The target was a TonB C-terminal domain-containing protein from Streptomycetaceae. Its site combined a strand running into a loop with the face of a neighboring helix, and the binder was an antibody Fv. All structures were computed, and every change in binding was a prediction rather than a measurement.

Target sequence: MATYQPGVYAFAIVVSDPQRKVRPLEMRSNVTVDRPMTDQEIAQAIVTAAASDFPNEPVLHLRRPSYKLQLRRRH

Starting Fv: VH: QVQLQQSGAELAKPGASVNLSCKASGYIQIGNYIHWVKQRPGQGLEWIGYININNGKISYNQQFKDKATLTADKSSSTAYMQLSRLTYEDSSVYYCARLLWTVSGSGGYLDVWGTGTTVTVSS VL: DVLMTQIPLSLPVSLGDQASISCRSSQNLLDSKGNNLLEWYLQKPGQSPKLLIYKASNRASGVPDRFSGSGSGTDFTLKISRVEAEDLGVYYCFQTLHSPYTFGSGTKLEIK

Predicted structure:
Amino acid sequence: MATYQPGVYAFAIVVSDPQRKVRPLEMRSNVTVDRPMTDQEIAQAIVTAAASDFPNEPVLHLRRPSYKLQLRRRH
Amino acid sequence: QVQLQQSGAELAKPGASVNLSCKASGYIQIGNYIHWVKQRPGQGLEWIGYININNGKISYNQQFKDKATLTADKSSSTAYMQLSRLTYEDSSVYYCARLLWTVSGSGGYLDVWGTGTTVTVSS
Amino acid sequence: DVLMTQIPLSLPVSLGDQASISCRSSQNLLDSKGNNLLEWYLQKPGQSPKLLIYKASNRASGVPDRFSGSGSGTDFTLKISRVEAEDLGVYYCFQTLHSPYTFGSGTKLEIK
Repeated sequence: MATYQPGVYAFAIVVSDPQRKVRPLEMRSNVTVDRPMTDQEIAQAIVTAAASDFPNEPVLHLRRPSYKLQLRRRH
Repeated sequence: QVQLQQSGAELAKPGASVNLSCKASGYIQIGNYIHWVKQRPGQGLEWIGYININNGKISYNQQFKDKATLTADKSSSTAYMQLSRLTYEDSSVYYCARLLWTVSGSGGYLDVWGTGTTVTVSS
Repeated sequence: DVLMTQIPLSLPVSLGDQASISCRSSQNLLDSKGNNLLEWYLQKPGQSPKLLIYKASNRASGVPDRFSGSGSGTDFTLKISRVEAEDLGVYYCFQTLHSPYTFGSGTKLEIK
């Protein structure tokens, strides 16, 4: 199981609609991980924060979106 | 590494307005909130409000709603606070601070602070 | 507004002493996820405030382990196990559960 330790990470995420009814969204930014977390937990947190920041992006409000997350520790 | 660069000291007359700026440098963060805090000379800290630089979402302490106006420019990563209808009681140091948003998603922490902007209201 | 009461207002110490600072809120600071949204800040003379503790008990990055926070609900404590000269200044508690967010009145840690 991949567990990410606390630190600052650059991320790239693609959030998609498995039913292809809404357009996907690609985001690149940075997050701070403040406890050991899985990539699934980090992706959920990113999508939740993004939905709050960008309420008009329908893919961020799907009940069961698909995502692909890449994380790189910043150094 | 994030740093907050605040604008320089302001000297103003009663009734005037001043504009303060707070530029974030370093990496861009999802959930990008800047808070503003007032400190009168020799006094404690008062929370003024926050603005999200990414989307312009604002929250004010009601005590400051008619005093402070928060704006942001996403392209320059800069938050602004206008103080209007200045009185002598507005003479203070004004800090900006960034909310460190973390993936745990719980609460905010003001872990990066600017050095403050001194506003002096004098006739 | 949530009133944040700090005791004492002034705390004279000798270097190497243990120090204890109390913060009491007029409302419960426990959120729906079970977190206490209470922070501690240190402001050294002539400097900006600096975060020490978040969620009542978590040390911020780079904060020495001689600092510890405890408490829940309305009653919170910051302890310094061995005071060093760099610890001198004014300590503030801060709540972020109830808008408007409010600071405590401050506790000045100073040399006897």

Numbering is sequential along each chain. H: and L: mark the heavy and light chains, and unprefixed residues belong to the target. The starting Fv, the first working design, set CDR-H3 along Val31–Asp34, CDR-H1 between the strand and helix, and CDR-H2 at Asp53.

The H:G31N, H:N54L design was predicted to bind more weakly than the working design. The backbone of H:Gly31 and the amide of H:Asn54 had both hydrogen-bonded to Asp53. Leucine has no such donor, but without a reliable pose the cause remained open.

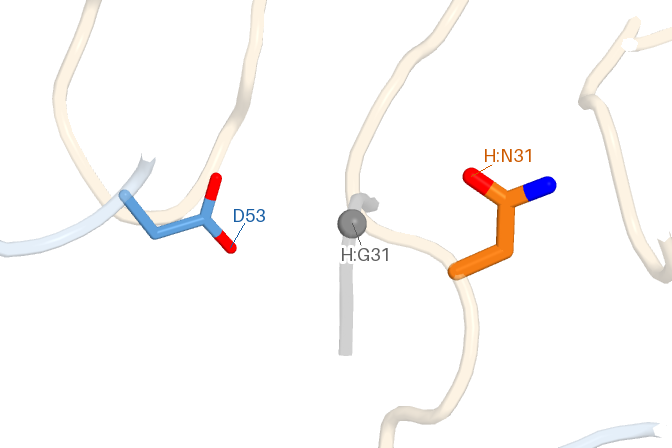
H:G31N beside Asp53, with the variant laid onto the earlier pose (old side chain gray, new orange, target blue). The close-ups each come from a single predicted structure, whose polar contacts are dashed; the description keeps to bonds found in a majority of the models.

With H:N55K and H:W101I included, the binder was expected to underperform the working design. H:Asn55 had bonded to the Asp53 backbone, and H:Trp101 had rested on Val31, Ala45 and Ala49. No dependable pose emerged, though isoleucine may have been too small to cover that nonpolar patch.

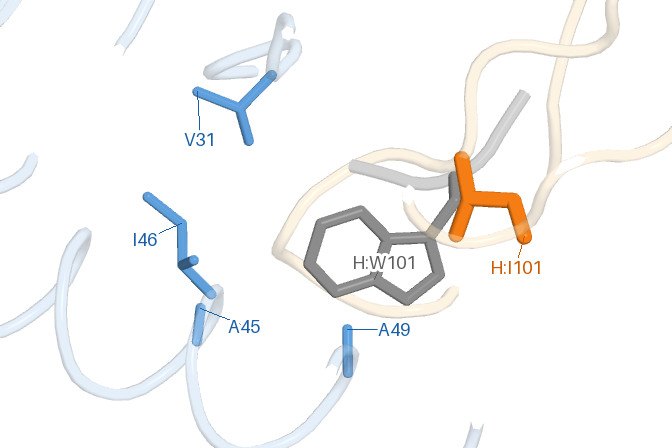
H:W101I with Val31, Ala45, Ile46 and Ala49.

Under H:N55D and H:S104G, predicted affinity went down. The pose was again uncertain. Plausibly, H:Asp55 brought negative charge too near Asp53, while glycine lacked the hydroxyl with which H:Ser104 had bonded to Asp34.

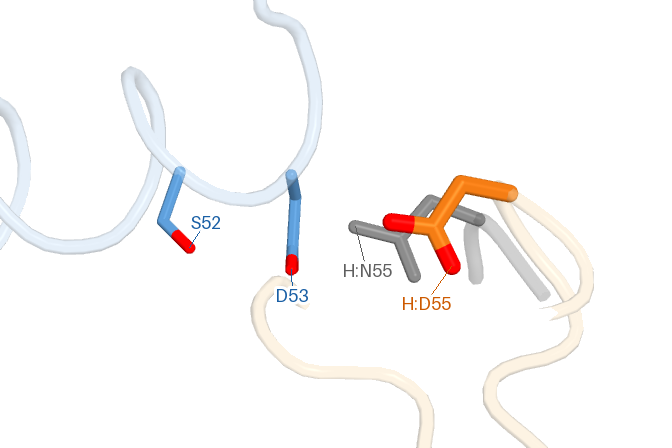
H:N55D with Ser52 and Asp53.

When H:Q29T and H:W101V were made, modelled binding was worse. H:Gln29 had only grazed Ser29 and Asn30, so losing the large indole was the likelier cause, although the new pose was too uncertain to confirm it.

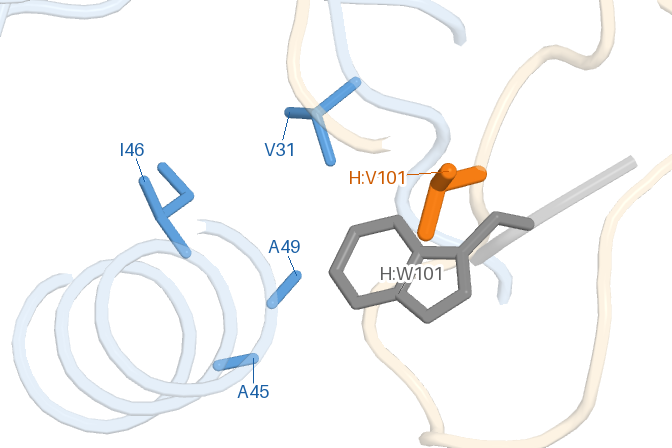
H:W101V with Val31, Ala45, Ile46 and Ala49.

The predicted effect of H:G31R with H:N52D was roughly neutral, and neither was kept. H:Arg31 retained the backbone bond to Asp53, added a salt bridge to it and packed against Ala49. H:Asp52, however, replaced a hydrogen bond to Asp53 with a nearby like charge, so the effects may have cancelled.

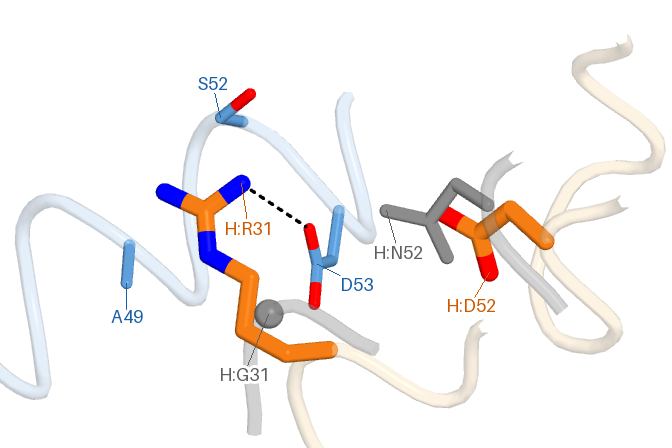
H:G31R and H:N52D with Ala49, Ser52 and Asp53.

H:G31R with H:T102I amounted to a large predicted improvement and became the working design. H:Arg31 again reached Ala49, this time without the salt bridge. H:Ile102 gave up threonine's hydrogen bond to Asp34 but still lay against Thr32 and Asp34, and new bonds joined H:Gln29 to Ser29 and the H:Asn32 backbone to Asp53. Added nonpolar packing may have helped, but neither mutation was tested alone.

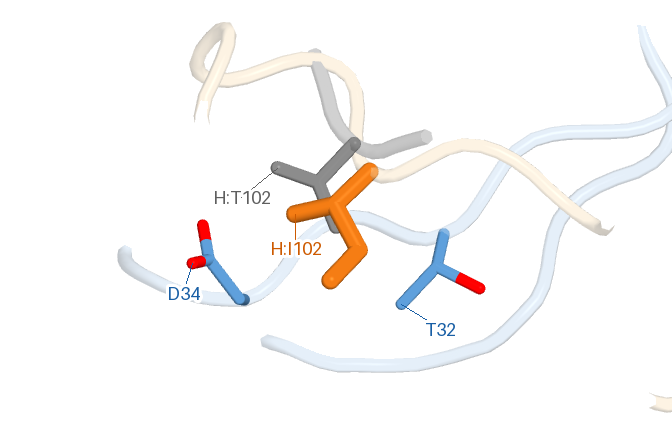
H:T102I with Thr32 and Asp34.

The design combining H:N54A, H:L100P and L:Y54R was predicted to be a far weaker binder. H:Ala54 lost the bond to Asp53, and framework L:Arg54 lost tyrosine's contact with Thr32. H:Leu100 had covered Val8, Asn30 and Val31, whereas proline only brushed Thr32. A salt bridge from H:Arg31 to Asp53 appeared, evidently too little to compensate.

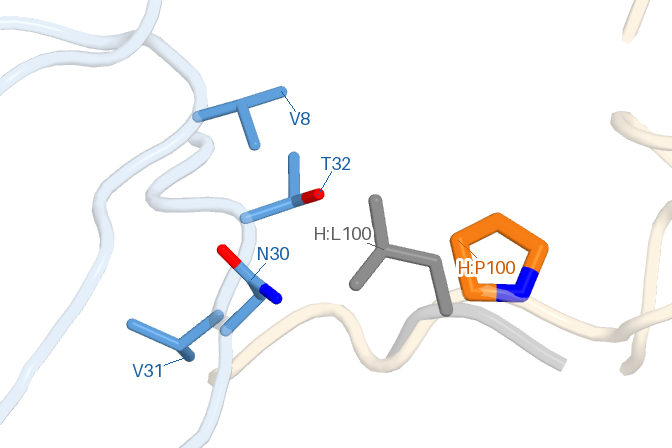
H:L100P with Val8, Asn30, Val31 and Thr32.

With H:Y27E and H:I30N, the binder was expected to fall far short of the working design. H:Glu27 lost tyrosine's packing on Arg28. H:Ile30 had nestled among Phe11, Met27, Ala49 and Ala50, but polar asparagine, probably ill-suited to that hydrophobic pocket, made only glancing contacts. Hydrogen bonds to Ser29 and Asp53 disappeared too.

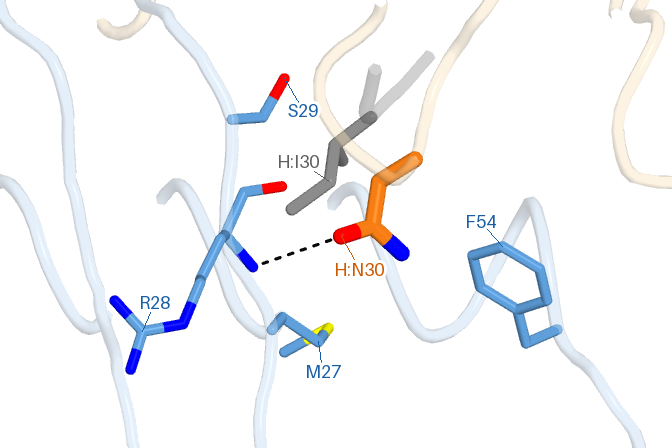
H:I30N with Met27, Arg28, Ser29 and Phe54, with the old binder laid onto the new pose.

Under H:L99T and L:T96S, computed affinity fell. Neither CDR3 position held a steady target contact before or after. H:Leu100 lost its packing on Val31, hinting at poorer loop support, but the contacts explained little else.

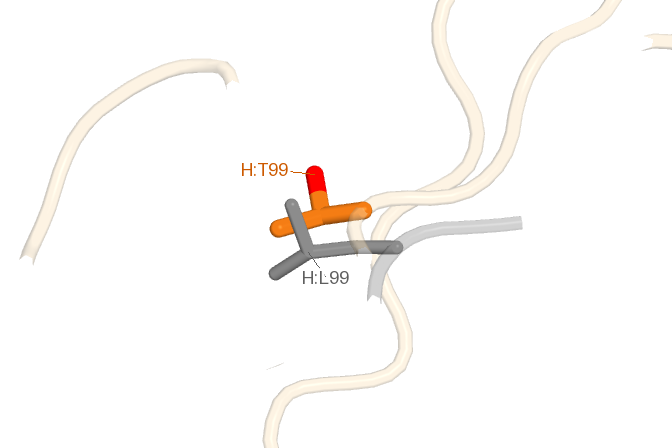
H:L99T, with no target residue close enough to draw.

Once H:R31G and H:I102V were made, predicted binding was far worse. Glycine kept the backbone bond to Asp53 but left Ala49, and the bond from H:Asn32 to Asp53 vanished. Valine touched Thr32 and Asp34 as isoleucine had, with one less carbon. The result suggested that bulk mattered at one or both positions.

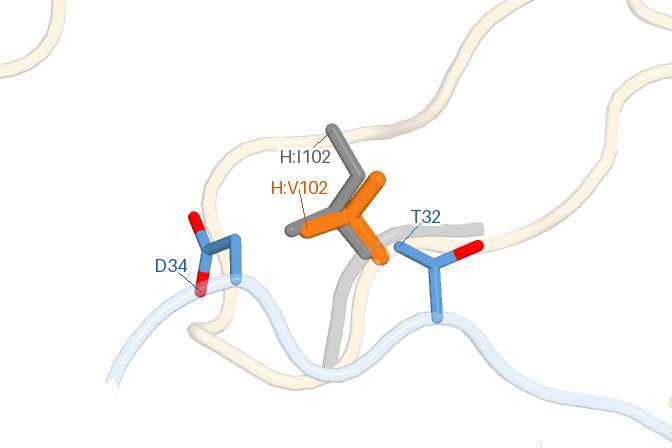
H:I102V with Thr32 and Asp34.

The modelled effect of H:I102N with L:K55N was unfavorable. H:Asn102 gained a hydrogen bond to Asp34 but stopped packing on Thr32, while L:Asn55 in CDR-L2 lost lysine's salt bridge to Asp34. A neutral hydrogen bond apparently could not replace the packing and charge pairing together.

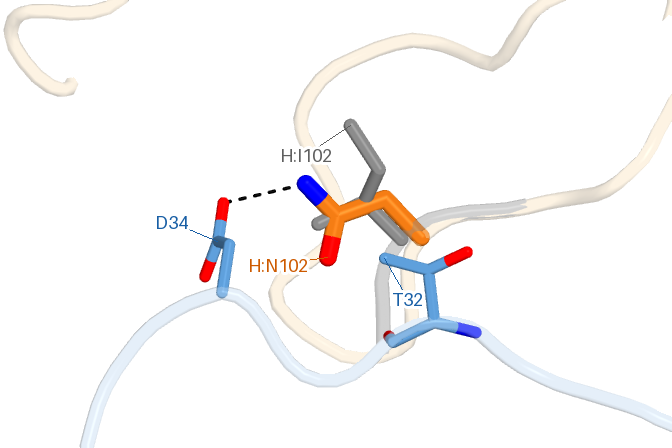
H:I102N with Thr32 and Asp34.

H:I28F with H:D111E came out as a predicted improvement and was carried forward. H:Ile28 had only skimmed the target, whereas phenylalanine packed against Met27 and Phe54 and bonded to Ser29 through its backbone. H:Glu111, a methylene longer than aspartate, reached Arg74 in a new salt bridge. Either could have contributed.

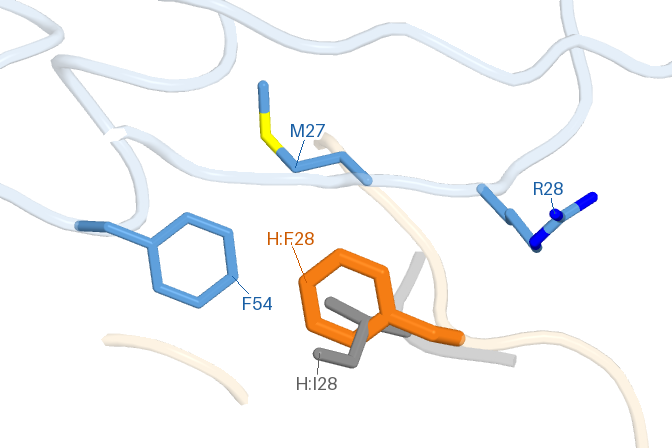
H:I28F with Met27, Arg28 and Phe54.

The H:Y27L, L:Y54E design was the weaker predicted binder. H:27 made only light contact with either side chain. L:Glu54 lost the ring's packing on Thr32, as arginine had earlier, making that the more visible loss.

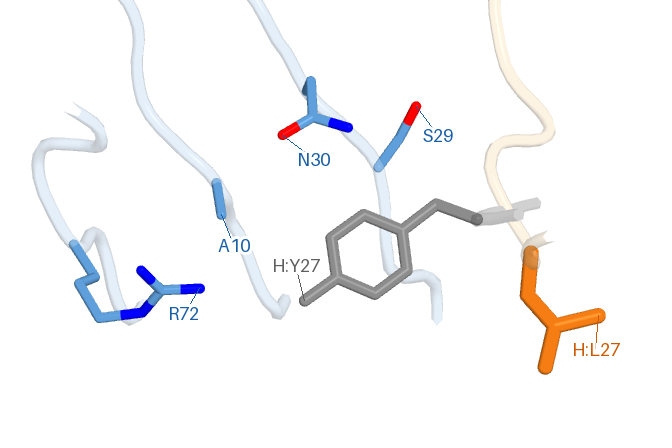
H:Y27L with Ala10, Ser29, Asn30 and Arg72.

With H:S106D and L:N35D included, the binder was expected to outbind the working design, which it replaced. The contacts did not explain this. H:Asp106 stayed off the target, as serine had, and L:Asp35 in CDR-L1 put a like charge near Asp34. H:Trp101 gained packing on Ala45 but lost a bond to the Asn30 backbone.

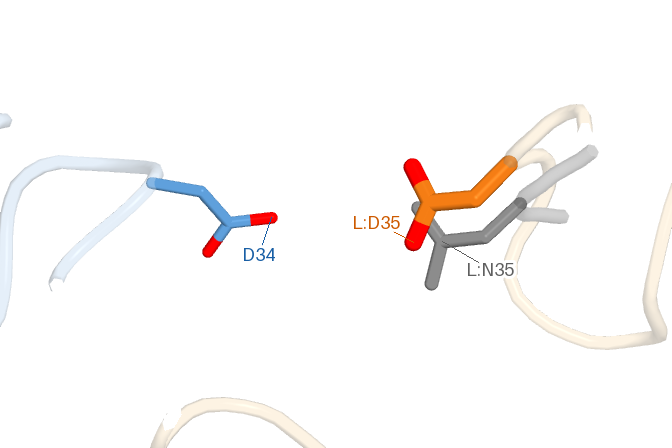
L:N35D beside Asp34.

Under H:F28Y, H:I30V and H:L99W, predicted affinity went up, and all three were kept. H:Phe28 had only grazed Ser29 in the preceding model, while tyrosine packed on Asn30. H:Val30 left Met27, stayed against Phe11, Ala49 and Ala50, and added a backbone bond to Ser29. H:Trp99, like leucine, made no steady contact. CDR-H1 gained backbone bonds to Arg28 and Asn30 as several bonds to Asp53 were lost, suggesting that closer strand pairing was worth the trade.

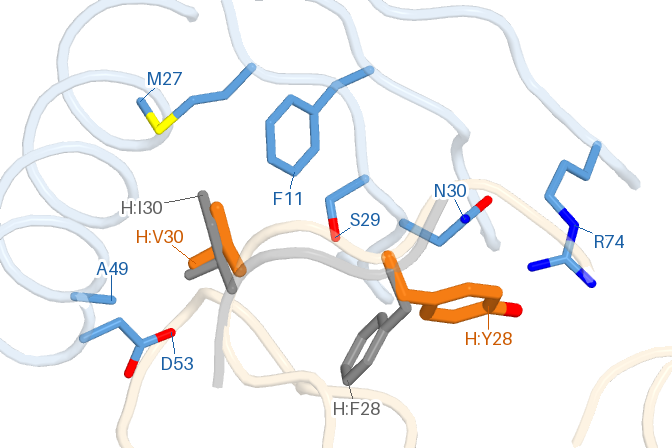
H:I30V and H:F28Y with Phe11, Met27, Ser29, Asn30, Ala49, Asp53 and Arg74.

When H:Y27I, H:I102W and H:V103F were made, modelled binding worsened. H:Ile27 and H:Trp102 kept their predecessors' contacts. H:Phe103 added Ala45 and Ile46 to valine's hydrophobic contacts but lost the main-chain bond with Thr32, and H:Trp101 left Ala45. The extra bulk may have pushed CDR-H3 out of position.

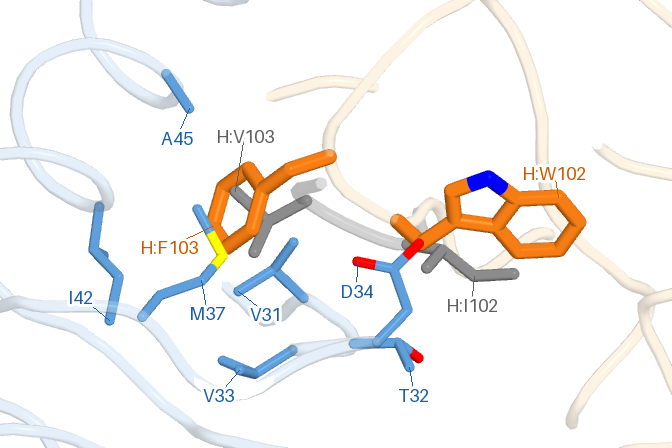
H:V103F and H:I102W with Val31, Thr32, Val33, Asp34, Met37, Ile42 and Ala45.

The best design overall carried H:I28Y, H:I30V, H:G31R, H:L99W, H:T102I, H:S106D, H:D111E and L:N35D. It was predicted to bind far better than the starting Fv, with a confidently modelled interface.

Final Fv: VH: QVQLQQSGAELAKPGASVNLSCKASGYYQVRNYIHWVKQRPGQGLEWIGYININNGKISYNQQFKDKATLTADKSSSTAYMQLSRLTYEDSSVYYCARWLWIVSGDGGYLEVWGTGTTVTVSS VL: DVLMTQIPLSLPVSLGDQASISCRSSQNLLDSKGDNLLEWYLQKPGQSPKLLIYKASNRASGVPDRFSGSGSGTDFTLKISRVEAEDLGVYYCFQTLHSPYTFGSGTKLEIK

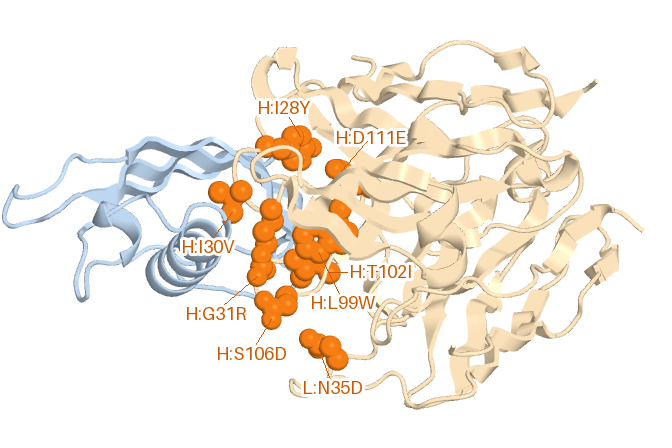
The final complex, with the target pale blue, the binder pale orange and side chains differing from the start as orange spheres.

The predictions favored a binder that paired its backbone with the target strand, through CDR-H1 at Arg28–Asn30 and through H:Trp101 and H:Val103 at Thr32, while covering the adjoining hydrophobic surface. That meant valine or isoleucine at H:30 against Phe11, leucine at H:100, a large aromatic at H:101 over Val31 and the helix, and compact valine at H:103. Arginine at H:31 with isoleucine at H:102 accompanied the largest gain, and aromatics appeared to suit H:27, H:28 and L:54. Favored polar pairings were H:Ser104 and L:Lys55 with Asp34, H:Asn55 with the Asp53 backbone, and H:Glu111 with Arg74.

The models argued against polar residues at H:30, proline at H:100, smaller side chains at H:101, added bulk across H:102–103, charge at L:54 and acids beside Asp53, although an acid near Asp34 was tolerated. Because every design combined mutations, these single-position preferences remained inferences.